# A nanobody against a lipoyl-binding domain

The target was a lipoyl-binding domain-containing protein from Desulfotomaculaceae.

Target sequence: MSENNRKTIASPVPGKVAEVKTKPGDQVKRGDLLLIVEAMKMYNRVLTPYDGVVREVAVSAGQKVNTSDPLVVIEV

Starting nanobody, numbered sequentially along the chain: QVQLVESGGGLVQAGGSLTLSCVASGRTSSVKTYGWFRQAPGKEREFVAAILPELFLENYADSVKGRFTISRDDAKNTVYLQMNSLKPEETAVYYCAASLSYEGVDSPESYDYWGQGTQVTVSS

Computed backbone of the complex, before any changes:
């Protein structure tokens, strides 16, 4: 029986979501860009560590986030 | 010990593109962060970009947002910096660096190993 393996990608830093580069239903491969978080004169490209299907995008462009806030849920 | 050797610098016209390479050798399995820095004459070494391979995270200075891309080829132990839409003020010596920690990715003091640098000259 296969378990529904959902993995939540959390924000690595506090900041503001600058861009969302994925949407529910997208097929992703390890290393693909999910979104960009802008913080303190830097921007952070958050990549997926997983191959899978994006099931949820929990944030929108312009949204403030803190470290560990959920960003994207990927079904592996 | 980690050794870093940069290549790919040169002369390019403003608006042009250039790819820098940094080959890492030695105890590369202990490296947590690879970074690119640059230093123009008379200025301090400035953060450009970093890649944290195990964390799946790339960091960029705001000044290079959307124009520069850091990447890594695990099999070749090589870190790249793709530079597009180059500006004359980006003329500098570019340095590859490696850190054994995740802290201070934008701080030169946090990096344990450095290459000797490669000159990039952007003509107007």
């Amino acid at each position: 029986m296969s378990e529904n393996n959902r993995k939540t990608i959390a924000s690595p830093v506090p900041g503001k979501v600058a861009e969302v580069k994925t949407k529910p239903g997208d097929q992703v491969k390890r290393g693909d860009l999910l979104l960009i978080v802008e913080a303190m004169k830097m921007y952070n490209r958050v990549l997926t560590p997983y191959d899978g299907v994006v099931r949820e995008v929990a944030v929108s462009a312009g949204q403030k986030v803190n470290t560990s806030d959920p960003l994207v849920v990927i079904e592996v | 010990q980690v050794q870093l050797v940069e290549s790919g610098g040169g002369l390019v016209q403003a608006g042009g593109s250039l790819t820098l390479s940094c080959v890492a050798s030695g105890r590369t399995s202990s490296v947590k962060t690879y970074g690119w820095f640059r230093q123009a004459p008379g200025k301090e070494r400035e953060f450009v970009a970093a890649i944290l391979p195990e964390l799946f995270l790339e960091n960029y200075a705001d000044s290079v947002k959307g124009r520069f891309t850091i990447s890594r080829d695990d099999a070749k132990n090589t870190v790249y910096l793709q530079m597009n839409s180059l500006k004359p003020e980006e003329t500098a010596v570019y340095y590859c660096a490696a850190s054994l920690s995740y802290e201070g990715v934008d701080s030169p003091e946090s990096y344990d190993y450095w290459g000797q640098g490669t000159q990039v000259t952007v003509s107007s």

Nothing was measured in the laboratory: every structure was computed, and every effect was judged from the predicted interface.

## The CDR2 loop

The variant F56E was classed as affinity-reducing in the prediction. In the starting design, which served as the first baseline, CDR2 residue Phe56 lay against the target's Arg30, Leu47, Thr48 and Pro49, and its backbone hydrogen-bonded to that of Leu47. With glutamate, no reliable complex emerged. A carboxylate might pair with arginine, but it probably could not replace the ring's broad nonpolar surface.

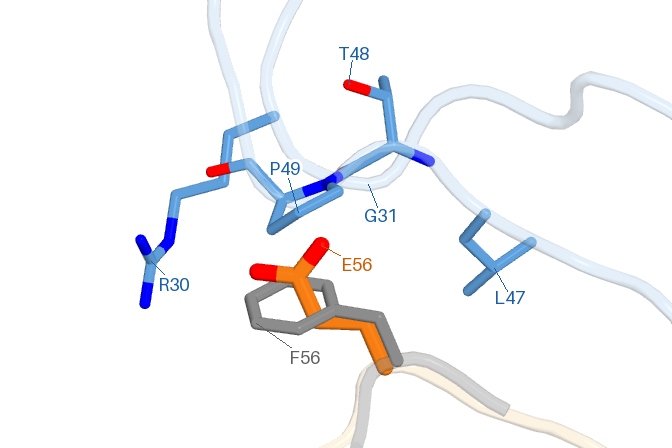
F56E overlaid on the baseline pose near target Arg30, Leu47 and Pro49, with the old side chain gray, the new one orange and target residues blue. Each close-up shows one of several predicted models, with close polar atoms joined by dashes; a bond that most other predictions lack is treated as absent in the text.

Calculations indicated that L55W strongly disfavored complex formation. The binder's Leu55 had made no consistent contact with the target, yet tryptophan left the binding mode uncertain. Lost contacts could not explain this, although the bulky indole may have crowded the loop.

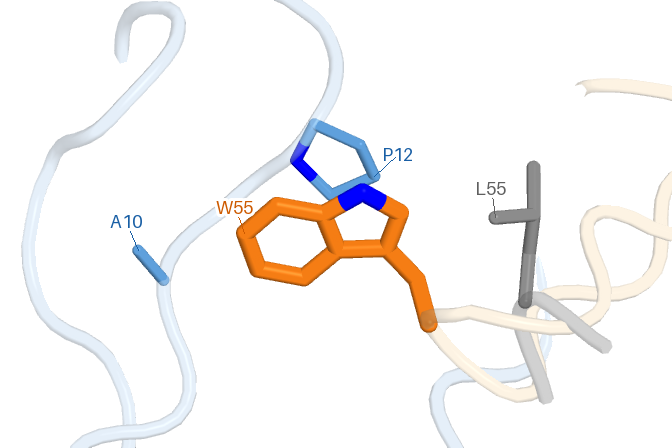
L55W beside target Ala10 and Pro12.

For L57M, binding was expected to rise. In CDR2, Leu57 had rested on the target's Pro12 and Val46; methionine kept both and also reached Asn44, plausibly because its unbranched chain was longer and more flexible.

The surrounding interface shifted too. The binder's Leu55 settled on target Pro12, while its Asn59 gained contact with target Met42 and a hydrogen bond to the Tyr43 backbone. The binder's Phe56 lost touch with target Thr48, and its framework Tyr60 gave up both packing and a backbone hydrogen bond with target Tyr43. This variant became the baseline.

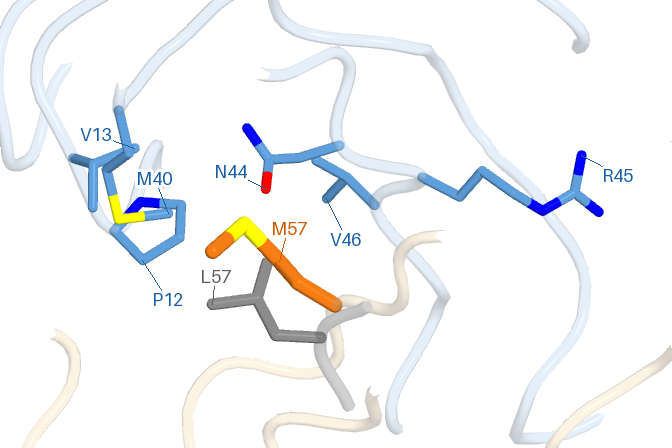
L57M among target Pro12, Val13, Asn44 and Val46.

## The methionine side of the target and the CDR2 flank

With V105E, the modelled complex seemed far more loosely bound. Val105, in CDR3, had packed against the target's Met42, whereas the glutamate variant could not be placed with confidence. A longer, charged side chain probably suited this nonpolar neighbor poorly, especially with the binder's acidic Asp106 next door.

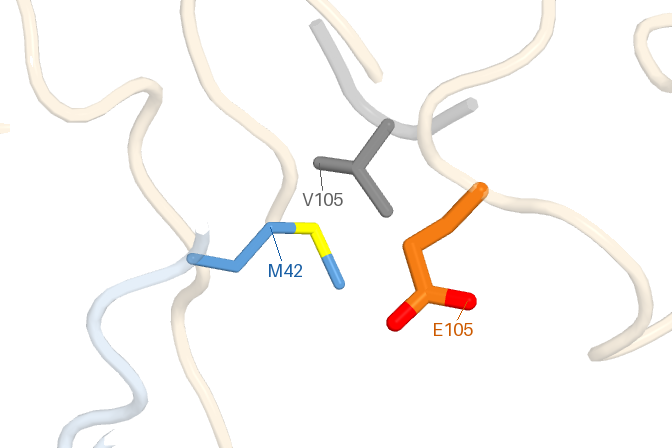
V105E next to target Met42.

L55W, tried again on the baseline carrying Met57, greatly weakened predicted binding. This time Leu55 had a contact to lose, with the target's Pro12, and tryptophan again gave no dependable pose. The agreement between the two backgrounds suggested that the large ring itself was hard to accommodate.

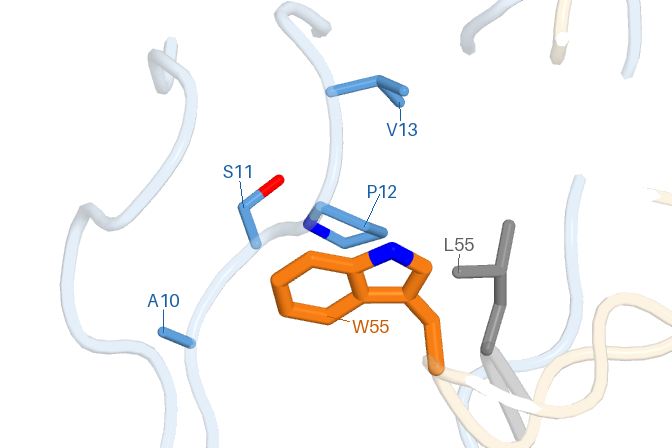
L55W near target Ala10, Ser11, Pro12 and Val13.

The computed classification of L52I was strongly affinity-reducing. Leu52, in CDR2, had only grazed the target's Met40, yet its isomer yielded no convincing complex. So faint a contact hardly explained the loss. Isoleucine branches at the β-carbon, close to the backbone, and may have disturbed the loop's shape.

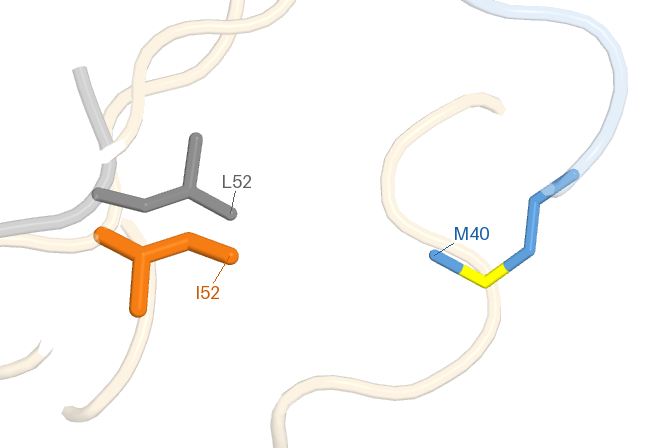
L52I beside target Met40.

## The Arg30, Leu47 and Pro49 patch

According to the calculations, F56K heavily disfavored association. The baseline's Phe56 covered the target's Arg30, Leu47 and Pro49 and retained its backbone hydrogen bond to Leu47. With lysine, the arrangement became uncertain. Its slender chain offered no flat face for packing, and its positive charge may also have been repelled by Arg30.

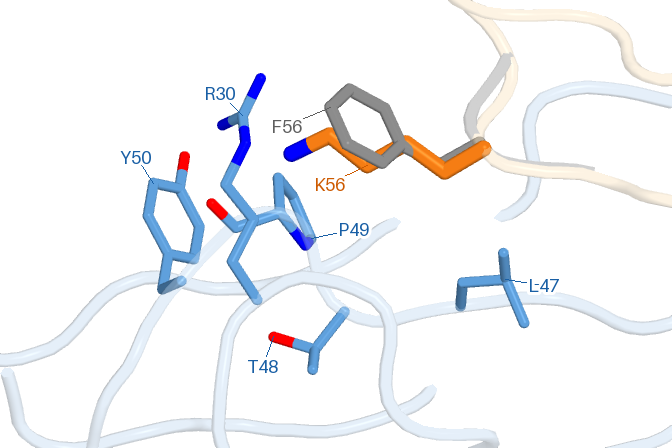
F56K overlaid on the baseline pose near target Arg30, Leu47 and Pro49.

Binding was expected to fall steeply with F56D, and no trustworthy pose replaced the contacts of Phe56. Aspartate, like glutamate, was opposite in charge to the target's Arg30, so charge complementarity alone appeared unable to hold this patch.

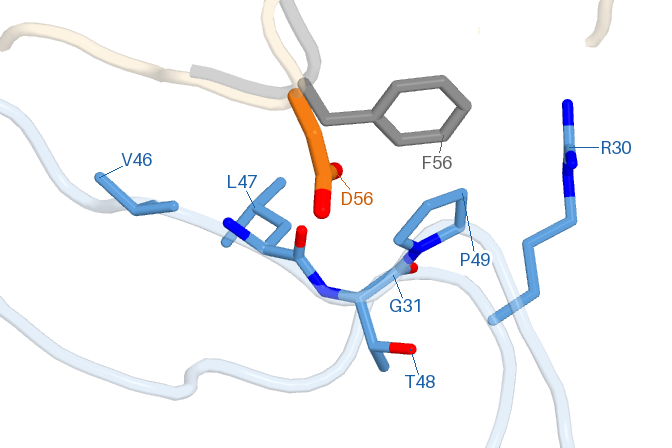
F56D overlaid on the baseline pose near target Arg30, Val46, Leu47 and Pro49.

F56S made the predicted complex look much less tightly bound, again without a settled pose. Serine was neutral but too small to span the target's Arg30, Leu47 and Pro49. This pointed to the missing ring, more than any added charge, as the common cause.

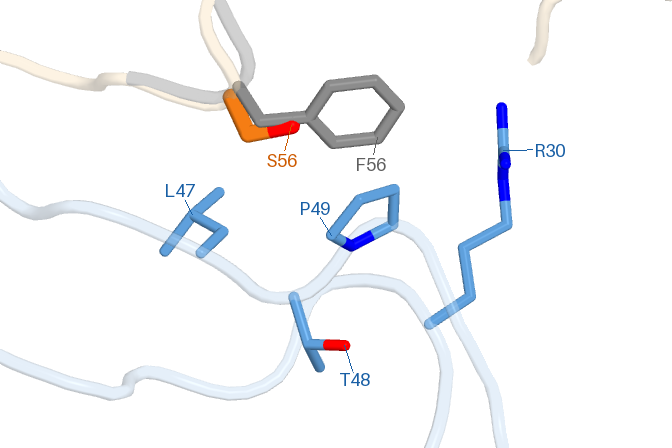
F56S overlaid on the baseline pose near target Arg30, Leu47 and Pro49.

F56I sharply weakened modelled binding. Isoleucine preserved nonpolar character where Phe56 had met the target's Leu47 and Pro49, but the binder still lacked a reliable placement. Shape seemed to matter as well: a flat aromatic ring can lie against proline and arginine in a way that a branched chain cannot.

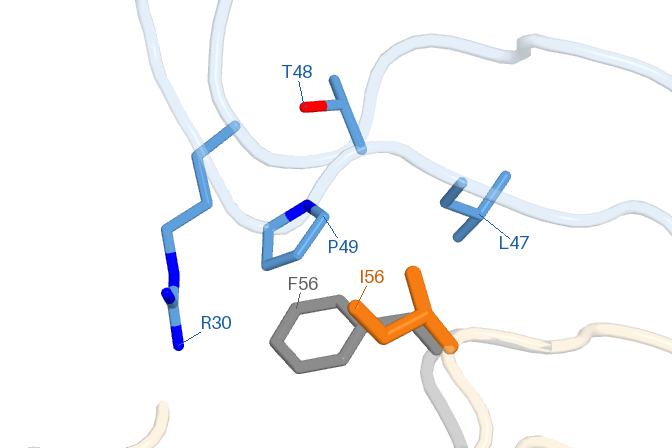
F56I overlaid on the baseline pose near target Arg30, Leu47 and Pro49.

## Side-chain shape in CDR3 and CDR2

V105T fell into the affinity-enhancing class by prediction. Valine had packed on the target's Met42, which threonine only brushed, and the binder's Asn59 lost its hydrogen bond to the target's Tyr43 backbone. The contacts therefore did not account for the gain. Unlike glutamate, threonine added polarity while staying uncharged and close to valine in size, which may have suited the CDR3 loop. The swap joined L57M in the baseline.

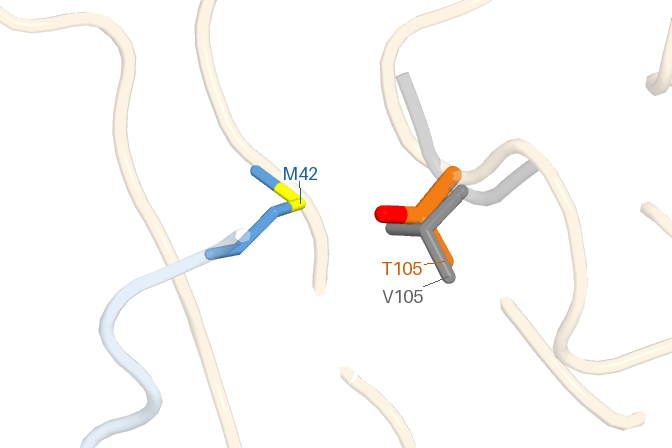
V105T next to target Met42.

Calculations showed L52V to be highly unfavorable for complex formation. Leucine's marginal contact with the target's Met40 gave way to an unresolved binding mode. Valine shares isoleucine's β-branch, so both results were consistent with Leu52 supporting the conformation of CDR2.

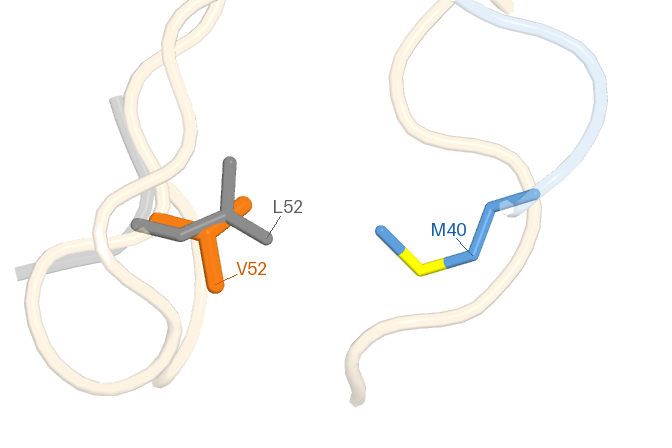
L52V overlaid on the baseline pose beside target Met40.

For F56L, the expectation was a large drop in binding. Leucine branches at the same carbon as phenylalanine, yet it produced no credible pose on the target's Arg30, Leu47 and Pro49. Even this conservative swap appeared to lack the necessary area or flatness.

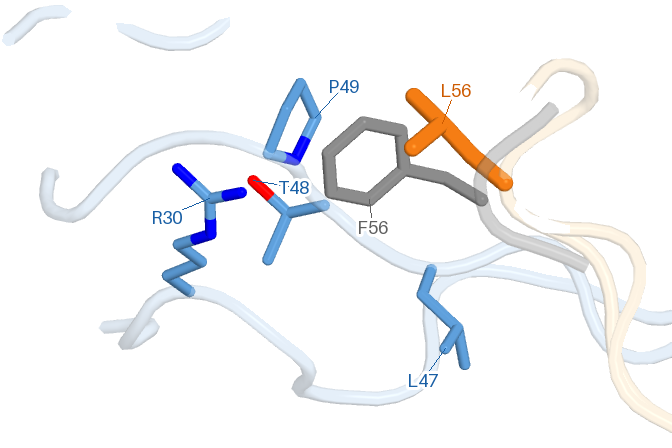
F56L near target Arg30, Leu47, Thr48 and Pro49.

With L55V, the computed complex appeared more loosely bound. Valine still touched the target's Pro12, as leucine had, so the partner was unchanged. The shorter side chain may simply have covered the proline ring less well.

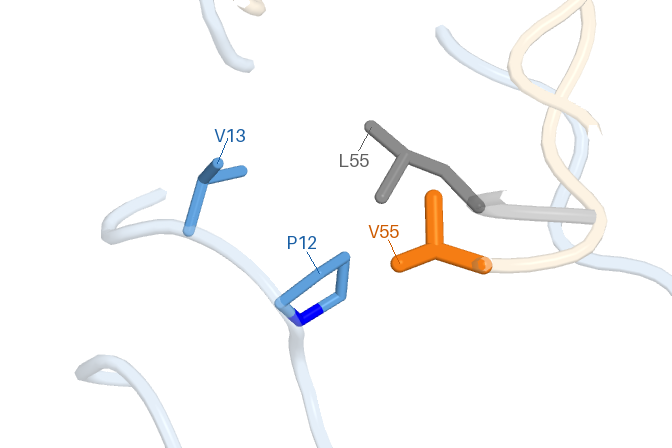
L55V beside target Pro12 and Val13.

## Polar and charged groups along the target strand

E58D improved predicted binding. In CDR2, Glu58 had engaged the target's Arg45 through a backbone hydrogen bond, packing and a salt bridge, and had also touched Leu47. Aspartate kept every interaction with Arg45 but no longer reached Leu47. Being one methylene shorter, it may have held the same charge pair with less flexibility to surrender. It was carried into the baseline alongside L57M+V105T.

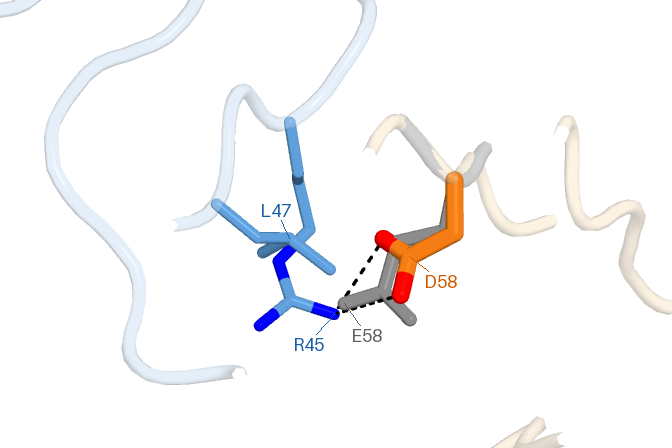
E58D beside target Arg45 and Leu47.

The prediction ranked L55Q as markedly affinity-reducing. Glutamine maintained leucine's contact with the target's Pro12, but a proline ring offers an amide no hydrogen-bonding partner. Taken with tryptophan and valine, this suggested that the position needed both leucine's size and its nonpolar surface.

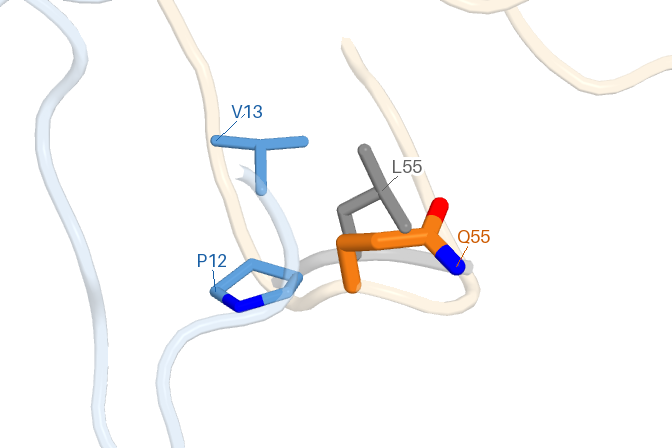
L55Q beside target Pro12 and Val13.

Calculations indicated that M57E worked strongly against complex formation. By this stage the binder's Met57 lay among the target's Pro12, Val13, Asn44 and Val46, and glutamate left no well-defined complex. It had similar reach, but burying a carboxylate in this mostly nonpolar site would probably have cost hydration with no countercharge in return.

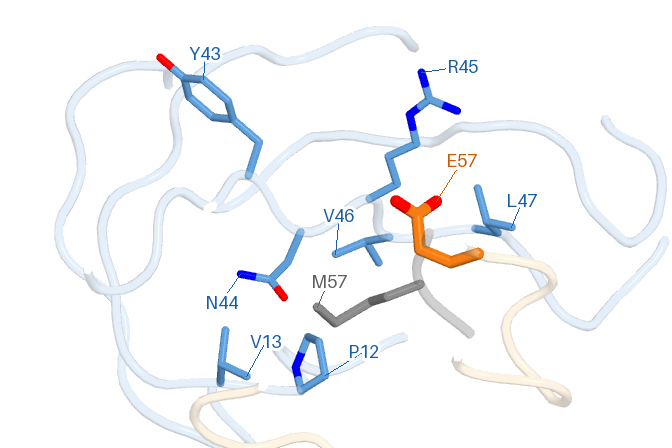
M57E among target Pro12, Val13, Asn44 and Val46.

Binding was forecast to decline with D106R. At this CDR3 position, both aspartate and arginine packed against the target's Met42, so the contacts gave no clear explanation. The reversed charge may have been unwelcome near the target's Lys41.

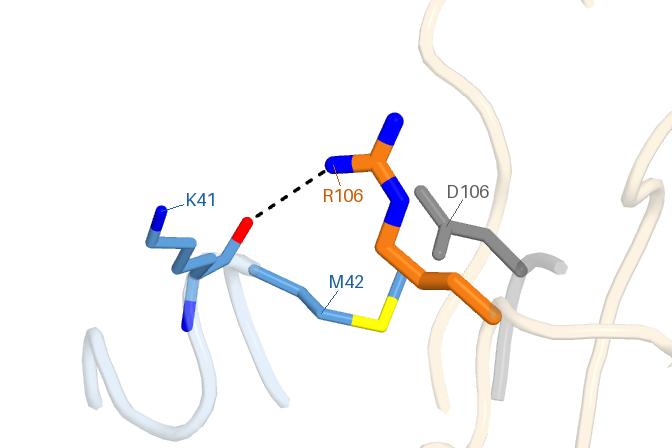
D106R near target Lys41 and Met42.

With D58N, the modelled partners seemed less tightly associated. Asparagine kept the backbone hydrogen bond to the target's Arg45, but an ordinary hydrogen bond replaced aspartate's salt bridge and packing. The binder's Met57 also lost contact with target Val13. Since aspartate and asparagine are nearly identical in size, the negative charge was the likely source of aspartate's advantage.

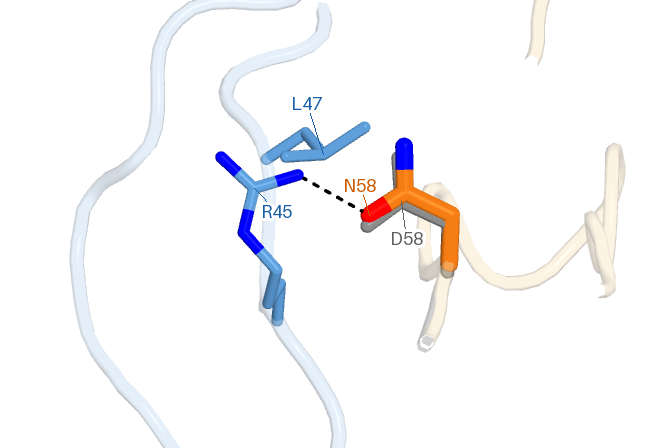
D58N beside target Arg45 and Leu47.

## The assembled interface

The best design carried L57M+V105T+E58D. It was predicted to bind far better than the starting nanobody, with a confidently modelled interface.

Final sequence: QVQLVESGGGLVQAGGSLTLSCVASGRTSSVKTYGWFRQAPGKEREFVAAILPELFMDNYADSVKGRFTISRDDAKNTVYLQMNSLKPEETAVYYCAASLSYEGTDSPESYDYWGQGTQVTVSS

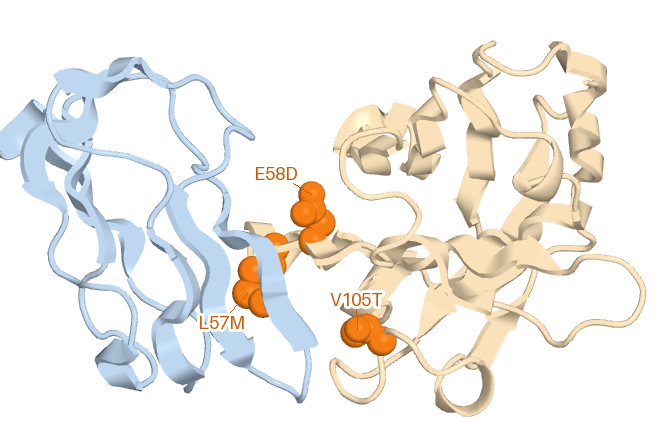
The whole final complex, with the target pale blue, the binder pale orange and the side chains that differ from the start as orange spheres.

The predictions favored a binder whose CDR2 ran along the target strand from Met42 to Leu47, with backbone hydrogen bonds from binder positions 56 and 58 to target Leu47 and Arg45. Position 56 needed phenylalanine over the target's Arg30, Leu47 and Pro49, although no other aromatic residue was tried. Position 57 did best with flexible, nonpolar methionine, and position 58 with a short acid facing target Arg45. Leucine was preferred both at 55, against target Pro12, and at 52, despite little contact there.

The target's Met42 was met by the binder's Phe47, Asn59 and Asp106, with small, neutral threonine favored nearby at 105. The binder's Asn59 and Tyr60 added hydrogen bonds to target Asn44 and Arg45, respectively, though none of Phe47, Asn59 and Tyr60 was varied.

The changes to avoid in the binder, on these predictions, were removing the ring at 56, β-branching at 52, a bulkier, shorter or polar side chain at 55, glutamate at 57 or 105, loss of the negative charge at 58, and arginine at 106.